The binder covers a mostly helical face of RNA polymerase subunit sigma-70 from an unclassified Sporosarcina, possibly a single domain of that protein. The surface mixes acidic and hydrophobic side chains, with a region of strands and loops at one edge. The binder, an 88-residue miniprotein, lays two helices against it.

Target: MKKRGKIKKGLVSQLKENGTTAQHHMDMVDNYLTMWDMAQALEVDFHNNGVKVMTSTGSKINPSIPEYTKTNNQMLRLLSEMGLKPVRQEPEVDPDEDY

Starting binder: SPSISNVIRAFSRLLRMLEQGYKNGNPDSSAKVFLALVRRYLSDEDASDEIKSLARQVADIYEEGKRDGNPEKVTSRIRELLEKYANS

Predicted starting complex, target first:
């Protein structure tokens, strides 16, 4: 199972435990996963292109970094609105799955 | 399943990054991030036909504008497209 699928399953499982499985909570899960998609693309970018980029006015912070921070903060806010705890970044169940 | 409103919001945020990249003379990182998200929805089996149509049109505008060397045309056309979908 892909990491995105594991995240979705974990969020839905916690919502079921809390008795909060209305359509609005499922919409919040979709919003969280959409932001996760953005965060992945941003992280790949600054990993591959570095923390600084050359511009017409000199070397500057890669814009993917502040956008990644903003996206992560929004994801934490969504977890709070869903009544959930922050998602762990450690391996959960399958130690041989690539990350 | 992704919703059209969340996808529009995500594309809008990454479009602003791309606009800044063009303004600063280095759009490469912002363009790669933007296109990565576009391609992600083009290949998403769970994405609606509306989301895939939006993503395809965005990709087409980007490729056309890149060939023409006209970055202002690219970002303005994509912004108009996103606004059209947001209002439909």
């Amino acid at each position: 199972m892909k990491k995105r699928g594991k995240i979705k399953k974990g969020l839905v499982s916690q919502l079921k435990e809390n008795g909060t499985t209305a359509q609005h909570h499922m919409d919040m899960v979709d919003n969280y996963l959409t932001m996760w998609d953005m965060a992945q693309a941003l992280e790949v970018d600054f990993h591959n292109n570095g923390v600084k980029v050359m511009t017409s006015t000199g070397s500057k912070i890669n814009p993917s970094i502040p956008e990644y921070t903003k996206t992560n903060n929004q994801m934490l806010r969504l977890l709070s609105e869903m009544g959930l705890k922050p998602v762990r970044q450690e391996p959960e169940v399958d130690p041989d799955e690539d990350y | 399943s992704p919703s059209i409103s969340n996808v529009i919001r995500a594309f809008s945020r990454l479009l602003r990054m791309l606009e800044q990249g063009y303004k600063n003379g280095n759009p490469d990182s912002s363009a790669k991030v933007f296109l990565a998200l576009v391609r992600r929805y083009l290949s998403d089996e769970d994405a609606s036909d509306e989301i895939k149509s939006l993503a395809r049109q965005v990709a087409d505008i980007y490729e056309e504008g890149k060939r023409d060397g006209n970055p202002e045309k690219v970002t303005s056309r994509i912004r108009e497209l996103l606004e059209k979908y947001a209002n439909s």

All structures and binding outcomes here are predicted by computer, not measured. Each mutant is made from the running best and compared with it.

## Mutant 1: N26D

Binder Asn26, in the loop between the first two helices, hydrogen-bonds to the backbone of target Met54. With N26D, the binder is expected to bind much less tightly, so Asn stays. Asp rests against target Thr55 without making that bond. The amide probably donates a hydrogen to a backbone carbonyl, which a carboxylate cannot do.

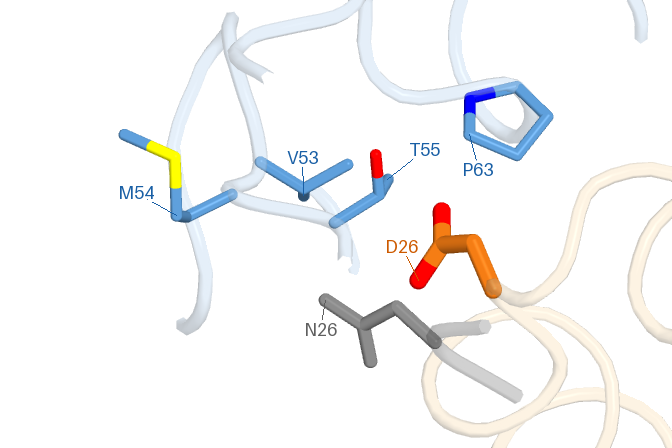
N26D near target Val53, Met54, Thr55 and Pro63, with the old side chain gray, the new one orange and target residues blue. Here and below, any dashes link polar atoms that lie close in one sampled model; the text follows the consensus of the predictions, so the two can differ.

## Mutant 2: S1H

Ser1, at the binder's tip, only grazes target Lys8 and Asp30. The S1H variant's predicted grip is about the same as before, and Ser stays. His is just as peripheral, which likely explains the indifference.

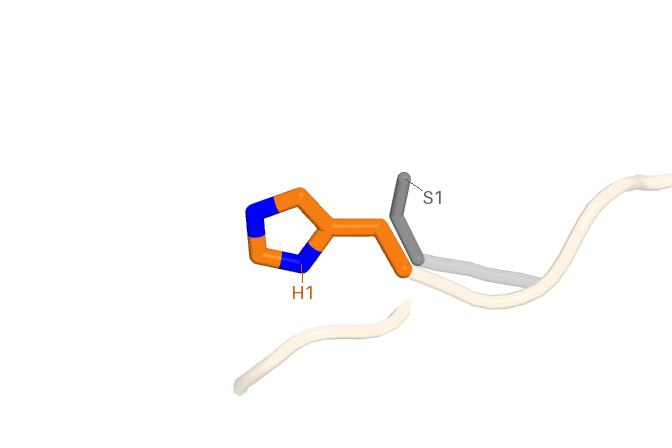
S1H, with no target residue close enough to draw.

## Mutant 3: L37W/Y41H

In binder helix 2, Leu37 lies against target Asp37 and Met38, and Tyr41 hydrogen-bonds to the same aspartate. Relative to the running best, L37W/Y41H greatly weakens the predicted association and is dropped. Trp additionally reaches target Thr34, His makes no lasting contact, and binder Ser3 and Asn6 lose their bonds to target Asp30. The bulky indole may shift the binder, but either substitution could be responsible.

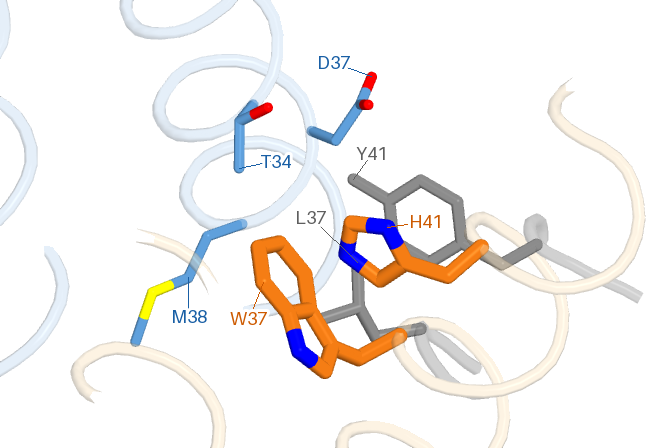
L37W/Y41H beside target Thr34, Asp37 and Met38.

## Mutant 4: L37F/D46E

Binder Leu37 touches target Asp37 and Met38, while Asp46, in a binder loop, has no steady partner. With L37F/D46E, the binder is expected to bind more tightly, and this becomes the running best. Phe keeps leucine's partners and Glu forms a salt bridge with target Lys8, though binder Ala10 and Tyr41 each lose a contact. A flat ring may cover the methionine better, and the longer acid reaches farther, but their contributions cannot be separated.

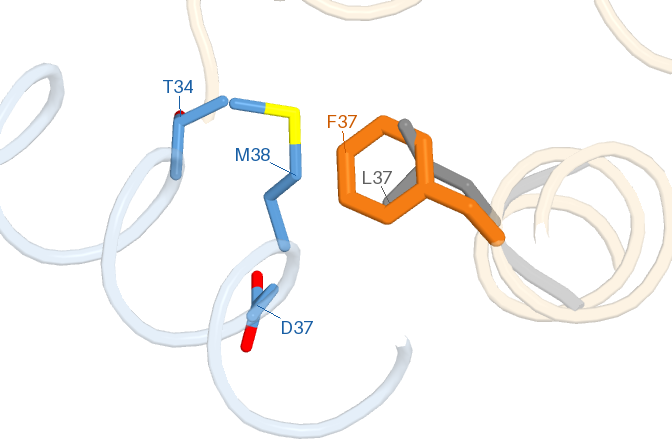
L37F beside target Thr34, Asp37 and Met38.

## Mutant 5: K32H/R40H

In binder helix 2, Lys32 brushes target Asn49, and Arg40 pairs with target Asp37 while lying near the positive target Arg4. The K32H/R40H variant's modelled grip is essentially unchanged, so neither is kept. Binder His32 meets target Val44 and hydrogen-bonds to target Asp45, and binder His40 bonds to target Asp37. Binder Glu46 also loses its salt bridge. New hydrogen bonds and reduced repulsion may offset the lost charge pairs.

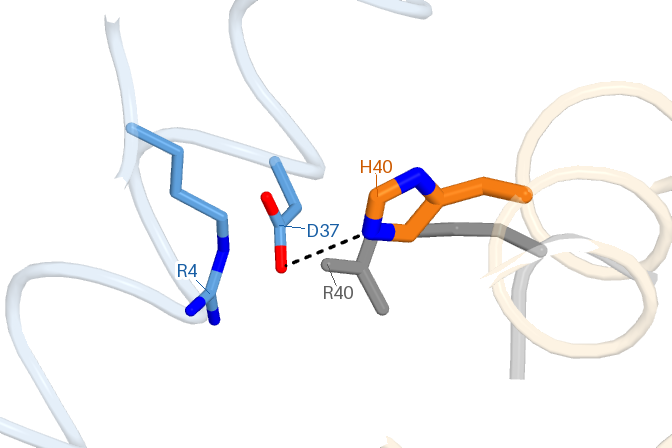
R40H near target Arg4 and Asp37.

## Mutant 6: R13K/F37N

Arg13, in binder helix 1, forms a salt bridge with target Glu67 and hydrogen-bonds to target Thr71 and Gln74. Both it and binder Phe37 lean on target Met38. R13K/F37N sharply weakens the predicted association and is discarded. The binder cannot be placed reliably, so the new contacts are unknown. Lys offers fewer hydrogen-bond donors than Arg, and Asn far less nonpolar surface than Phe; either could matter.

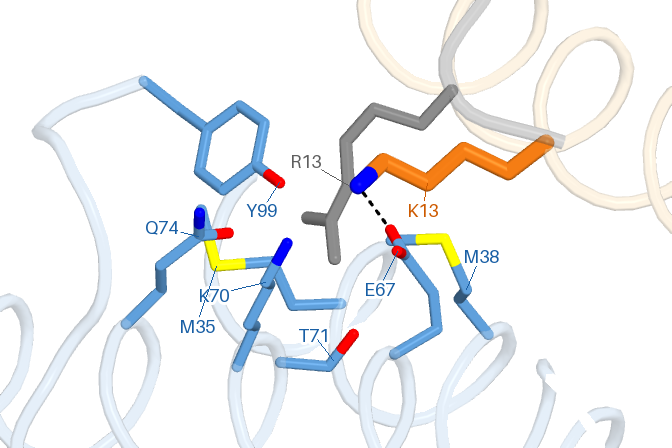
R13K among target Met35, Met38, Glu67, Lys70, Thr71, Gln74 and Tyr99.

## Mutant 7: N24E/K32T

Asn24, late in binder helix 1, touches target Thr55 and makes backbone hydrogen bonds with target Ser56. Binder Lys32 skims target Asn49. With N24E/K32T, the binder is expected to bind more tightly, and both substitutions carry forward. Glu keeps the same contacts and Thr only grazes target Asp45, which does little to explain the gain. Later models of this lineage show Glu pairing with target Lys60 and Thr bonding to target Asn49, so either may contribute.

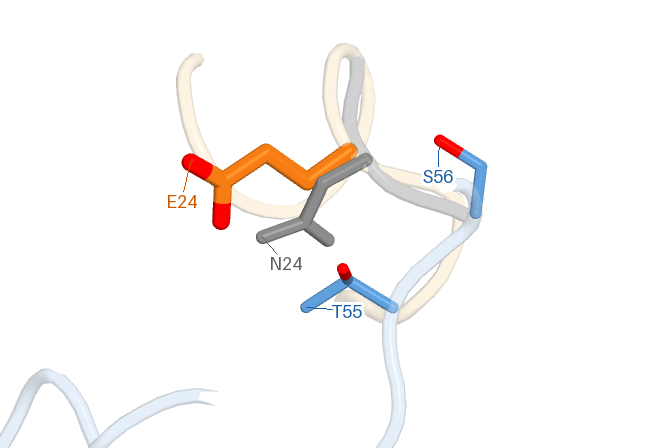
N24E beside target Thr55 and Ser56.

## Mutant 8: V33A

Val33, in binder helix 2, sits against target Ala41, Leu42 and Asp45. The V33A variant's predicted grip is tighter than before, making it the running best. Ala keeps the latter two contacts. Meanwhile binder Leu14 reaches target Leu42, binder Met17 reaches target Ser64, and binder Ser29 bonds to target Asn62. The smaller side chain probably lets the helices settle closer to the target.

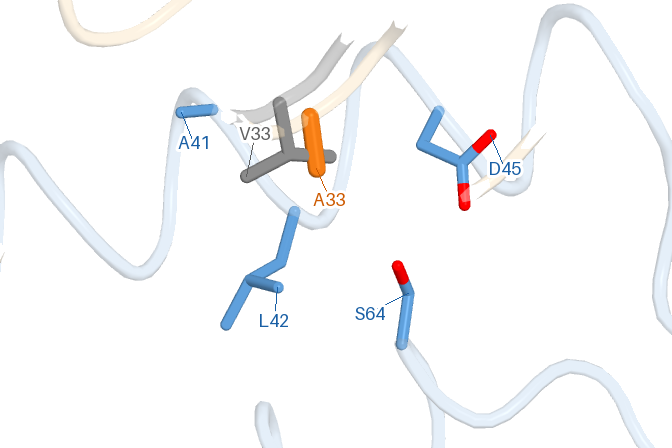
V33A among target Ala41, Leu42, Asp45 and Ser64.

## Mutant 9: A36Y/R40G

In binder helix 2, Ala36 touches target Ala41 and Val44, while Arg40 contacts target Arg4 and Asp37. Relative to the running best, A36Y/R40G barely alters the predicted association and is not retained. Tyr adds contact with target Gln40, whereas Gly has no steady partner. The ring may make up for the missing salt bridge, or that bridge may be worth little so near a like charge.

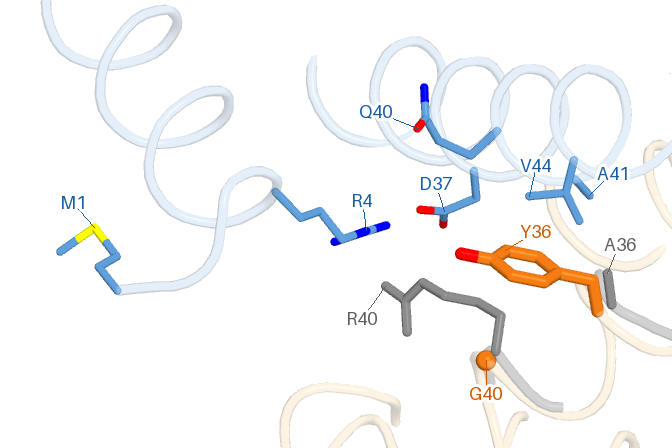
A36Y/R40G near target Arg4, Asp37, Gln40, Ala41 and Val44.

## Mutant 10: S3Y/M17I

The backbone of binder Ser3, just before helix 1, bonds to target Asp30. Within that helix, Met17 spans target Leu42, Pro63, Ser64 and Glu67. With S3Y/M17I, the binder is expected to bind about as tightly, and the running best stands. Tyr bonds to target Gln23 and lies against target Asp27 and Asp30, while the shorter Ile keeps only target Pro63 and Glu67. Gains and losses may cancel.

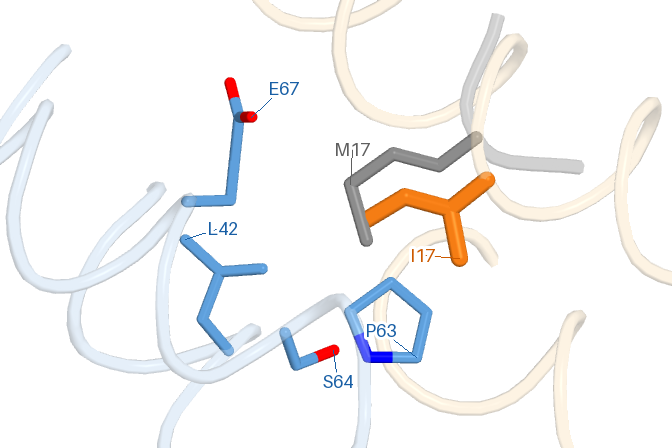
M17I among target Leu42, Pro63, Ser64 and Glu67.

## Mutant 11: R13N/D44I

Binder Arg13 engages target Met38, Glu67, Thr71 and Gln74, while Asp44, in a binder loop, has no lasting contact. The R13N/D44I variant's computed grip is much as before, so it is set aside. Asn hardly reaches the target, but Ile leans on target Arg4, which also gains a salt bridge with binder Glu46. The arginine's network is apparently dispensable here, perhaps because the loop compensates.

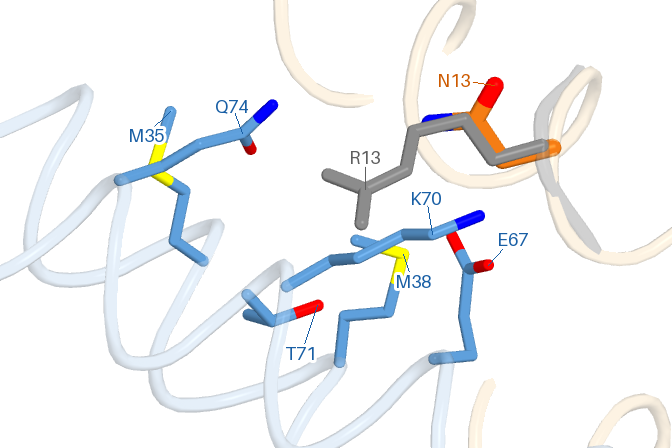
R13N near target Met38, Glu67, Thr71 and Gln74.

## Mutant 12: R13Q/T32S

Binder Arg13 holds the same network, and binder Thr32 touches target Asp45 and bonds to target Asn49. R13Q/T32S weakens the predicted association, and both original residues stay. Gln keeps target Met38 and hydrogen-bonds to target Glu67 and Gln74, but offers no salt bridge. Ser bonds to target Asp45, which binder Ser29 releases. Since the previous mutant tolerates losing the arginine, the cause may lie partly at position 32.

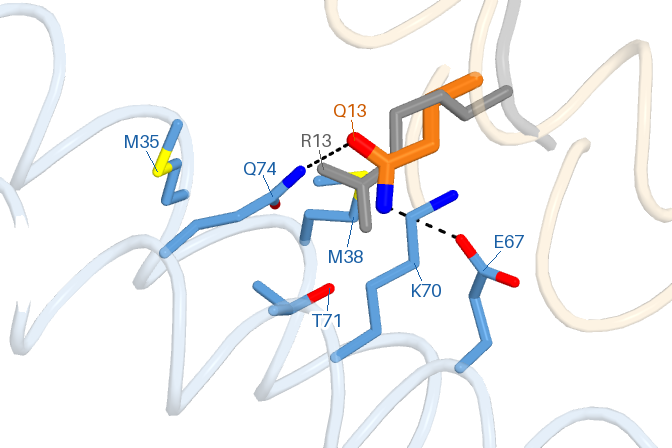
R13Q near target Met38, Glu67, Thr71 and Gln74.

## Mutant 13: F37S/R40E

Binder Phe37 covers target Asp37, Met38 and Ala41, and binder Arg40 pairs with that aspartate. With F37S/R40E, the binder is expected to bind far less tightly, and the pair is dropped. No dependable binding arrangement emerges. Ser presumably leaves the hydrophobic patch uncovered, while Glu would put a negative charge beside the target's aspartate.

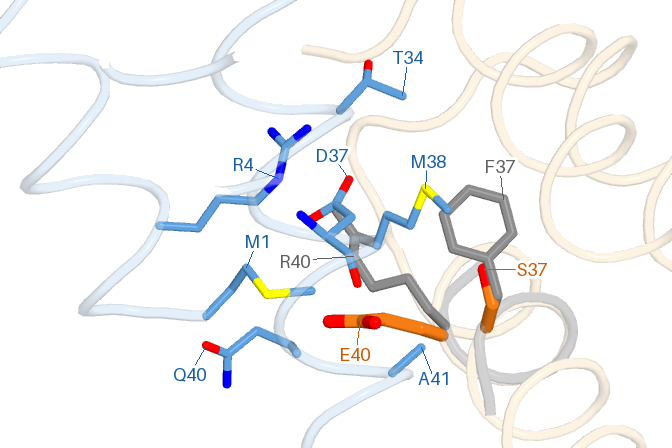
F37S/R40E laid onto the earlier design's pose, near target Arg4, Thr34, Asp37, Met38 and Ala41.

## Mutant 14: L14F

Leu14, in binder helix 1, nestles against target Met38 and Leu42. The L14F variant's modelled grip is neither noticeably tighter nor looser, and Leu remains. Phe keeps both partners and adds target Ala41, suggesting that either hydrophobic side chain covers this patch adequately.

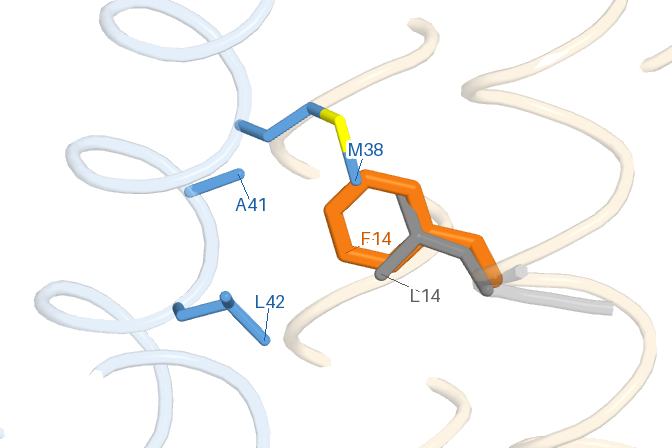
L14F against target Met38, Ala41 and Leu42.

## Mutant 15: E24D/D28N

Binder Glu24 contacts target Thr55 and Ser56 and pairs with target Lys60. Asp28, in binder helix 2, just brushes target Asn49. E24D/D28N leaves the predicted association about level with the running best and is not adopted. The shorter acid loses the salt bridge but keeps the backbone bonds, and Asn stays peripheral. That bridge therefore seems a minor contributor.

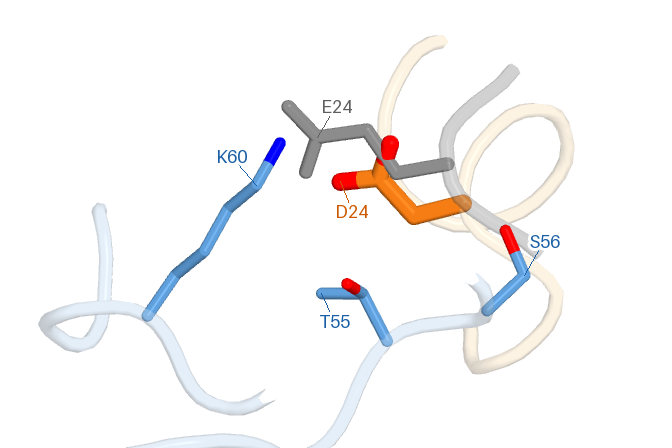
E24D near target Thr55, Ser56 and Lys60.

## Mutant 16: A33I

Binder Ala33 faces target Leu42 and Asp45. With A33I, the binder is expected to bind much less tightly, so Ala stays. Ile touches the same residues, but binder Leu14, Ser29 and Thr32 each lose a contact. Two of those contacts appeared with V33A, suggesting that branched bulk here props the surfaces apart.

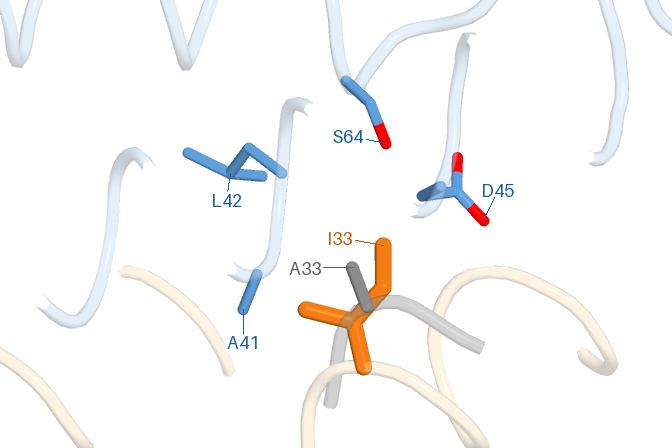
A33I among target Ala41, Leu42, Asp45 and Ser64.

## The resulting design

The overall best is mutant 8, carrying N24E/K32T/V33A/L37F/D46E. It is predicted to bind far more tightly than the starting binder, with a confidently modelled interface.

Final binder: SPSISNVIRAFSRLLRMLEQGYKEGNPDSSATAFLAFVRRYLSDEEASDEIKSLARQVADIYEEGKRDGNPEKVTSRIRELLEKYANS

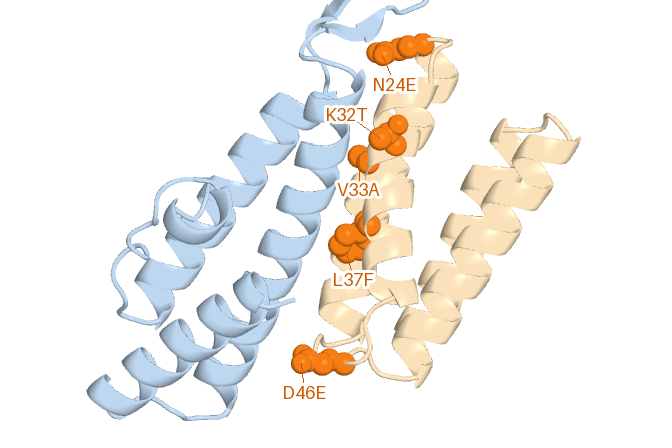
The final complex, with the target pale blue, the binder pale orange and side chains that differ from the start as orange spheres.

## What this target wants

The predictions favor close, hydrophobic coverage of target Met38, Ala41 and Leu42, supplied by binder Leu14, Met17, Ala33 and Phe37. Binder position 33 does best small, with Ala ahead of Val and far ahead of Ile, while position 14 accepts Leu or Phe. Phe is the favored choice at binder position 37. Trp, Asn and Ser there all belong to much weaker predicted binders, though each comes with a second substitution.

Around that core, the models favor Asn at binder position 26 to bond with the backbone of target Met54, and Glu or Asp at position 24 with Thr at 32. Binder Ser3 and Asn6 hold target Asp30, and binder Ser29 holds target Asp45 and Asn62. Binder Arg13 and Arg40 suit the acidic target Glu67 and Asp37, yet each can be replaced in some combinations. Above all, the predictions argue against bulk at binder position 33, Asp at 26 and loss of the hydrophobic side chain at 37.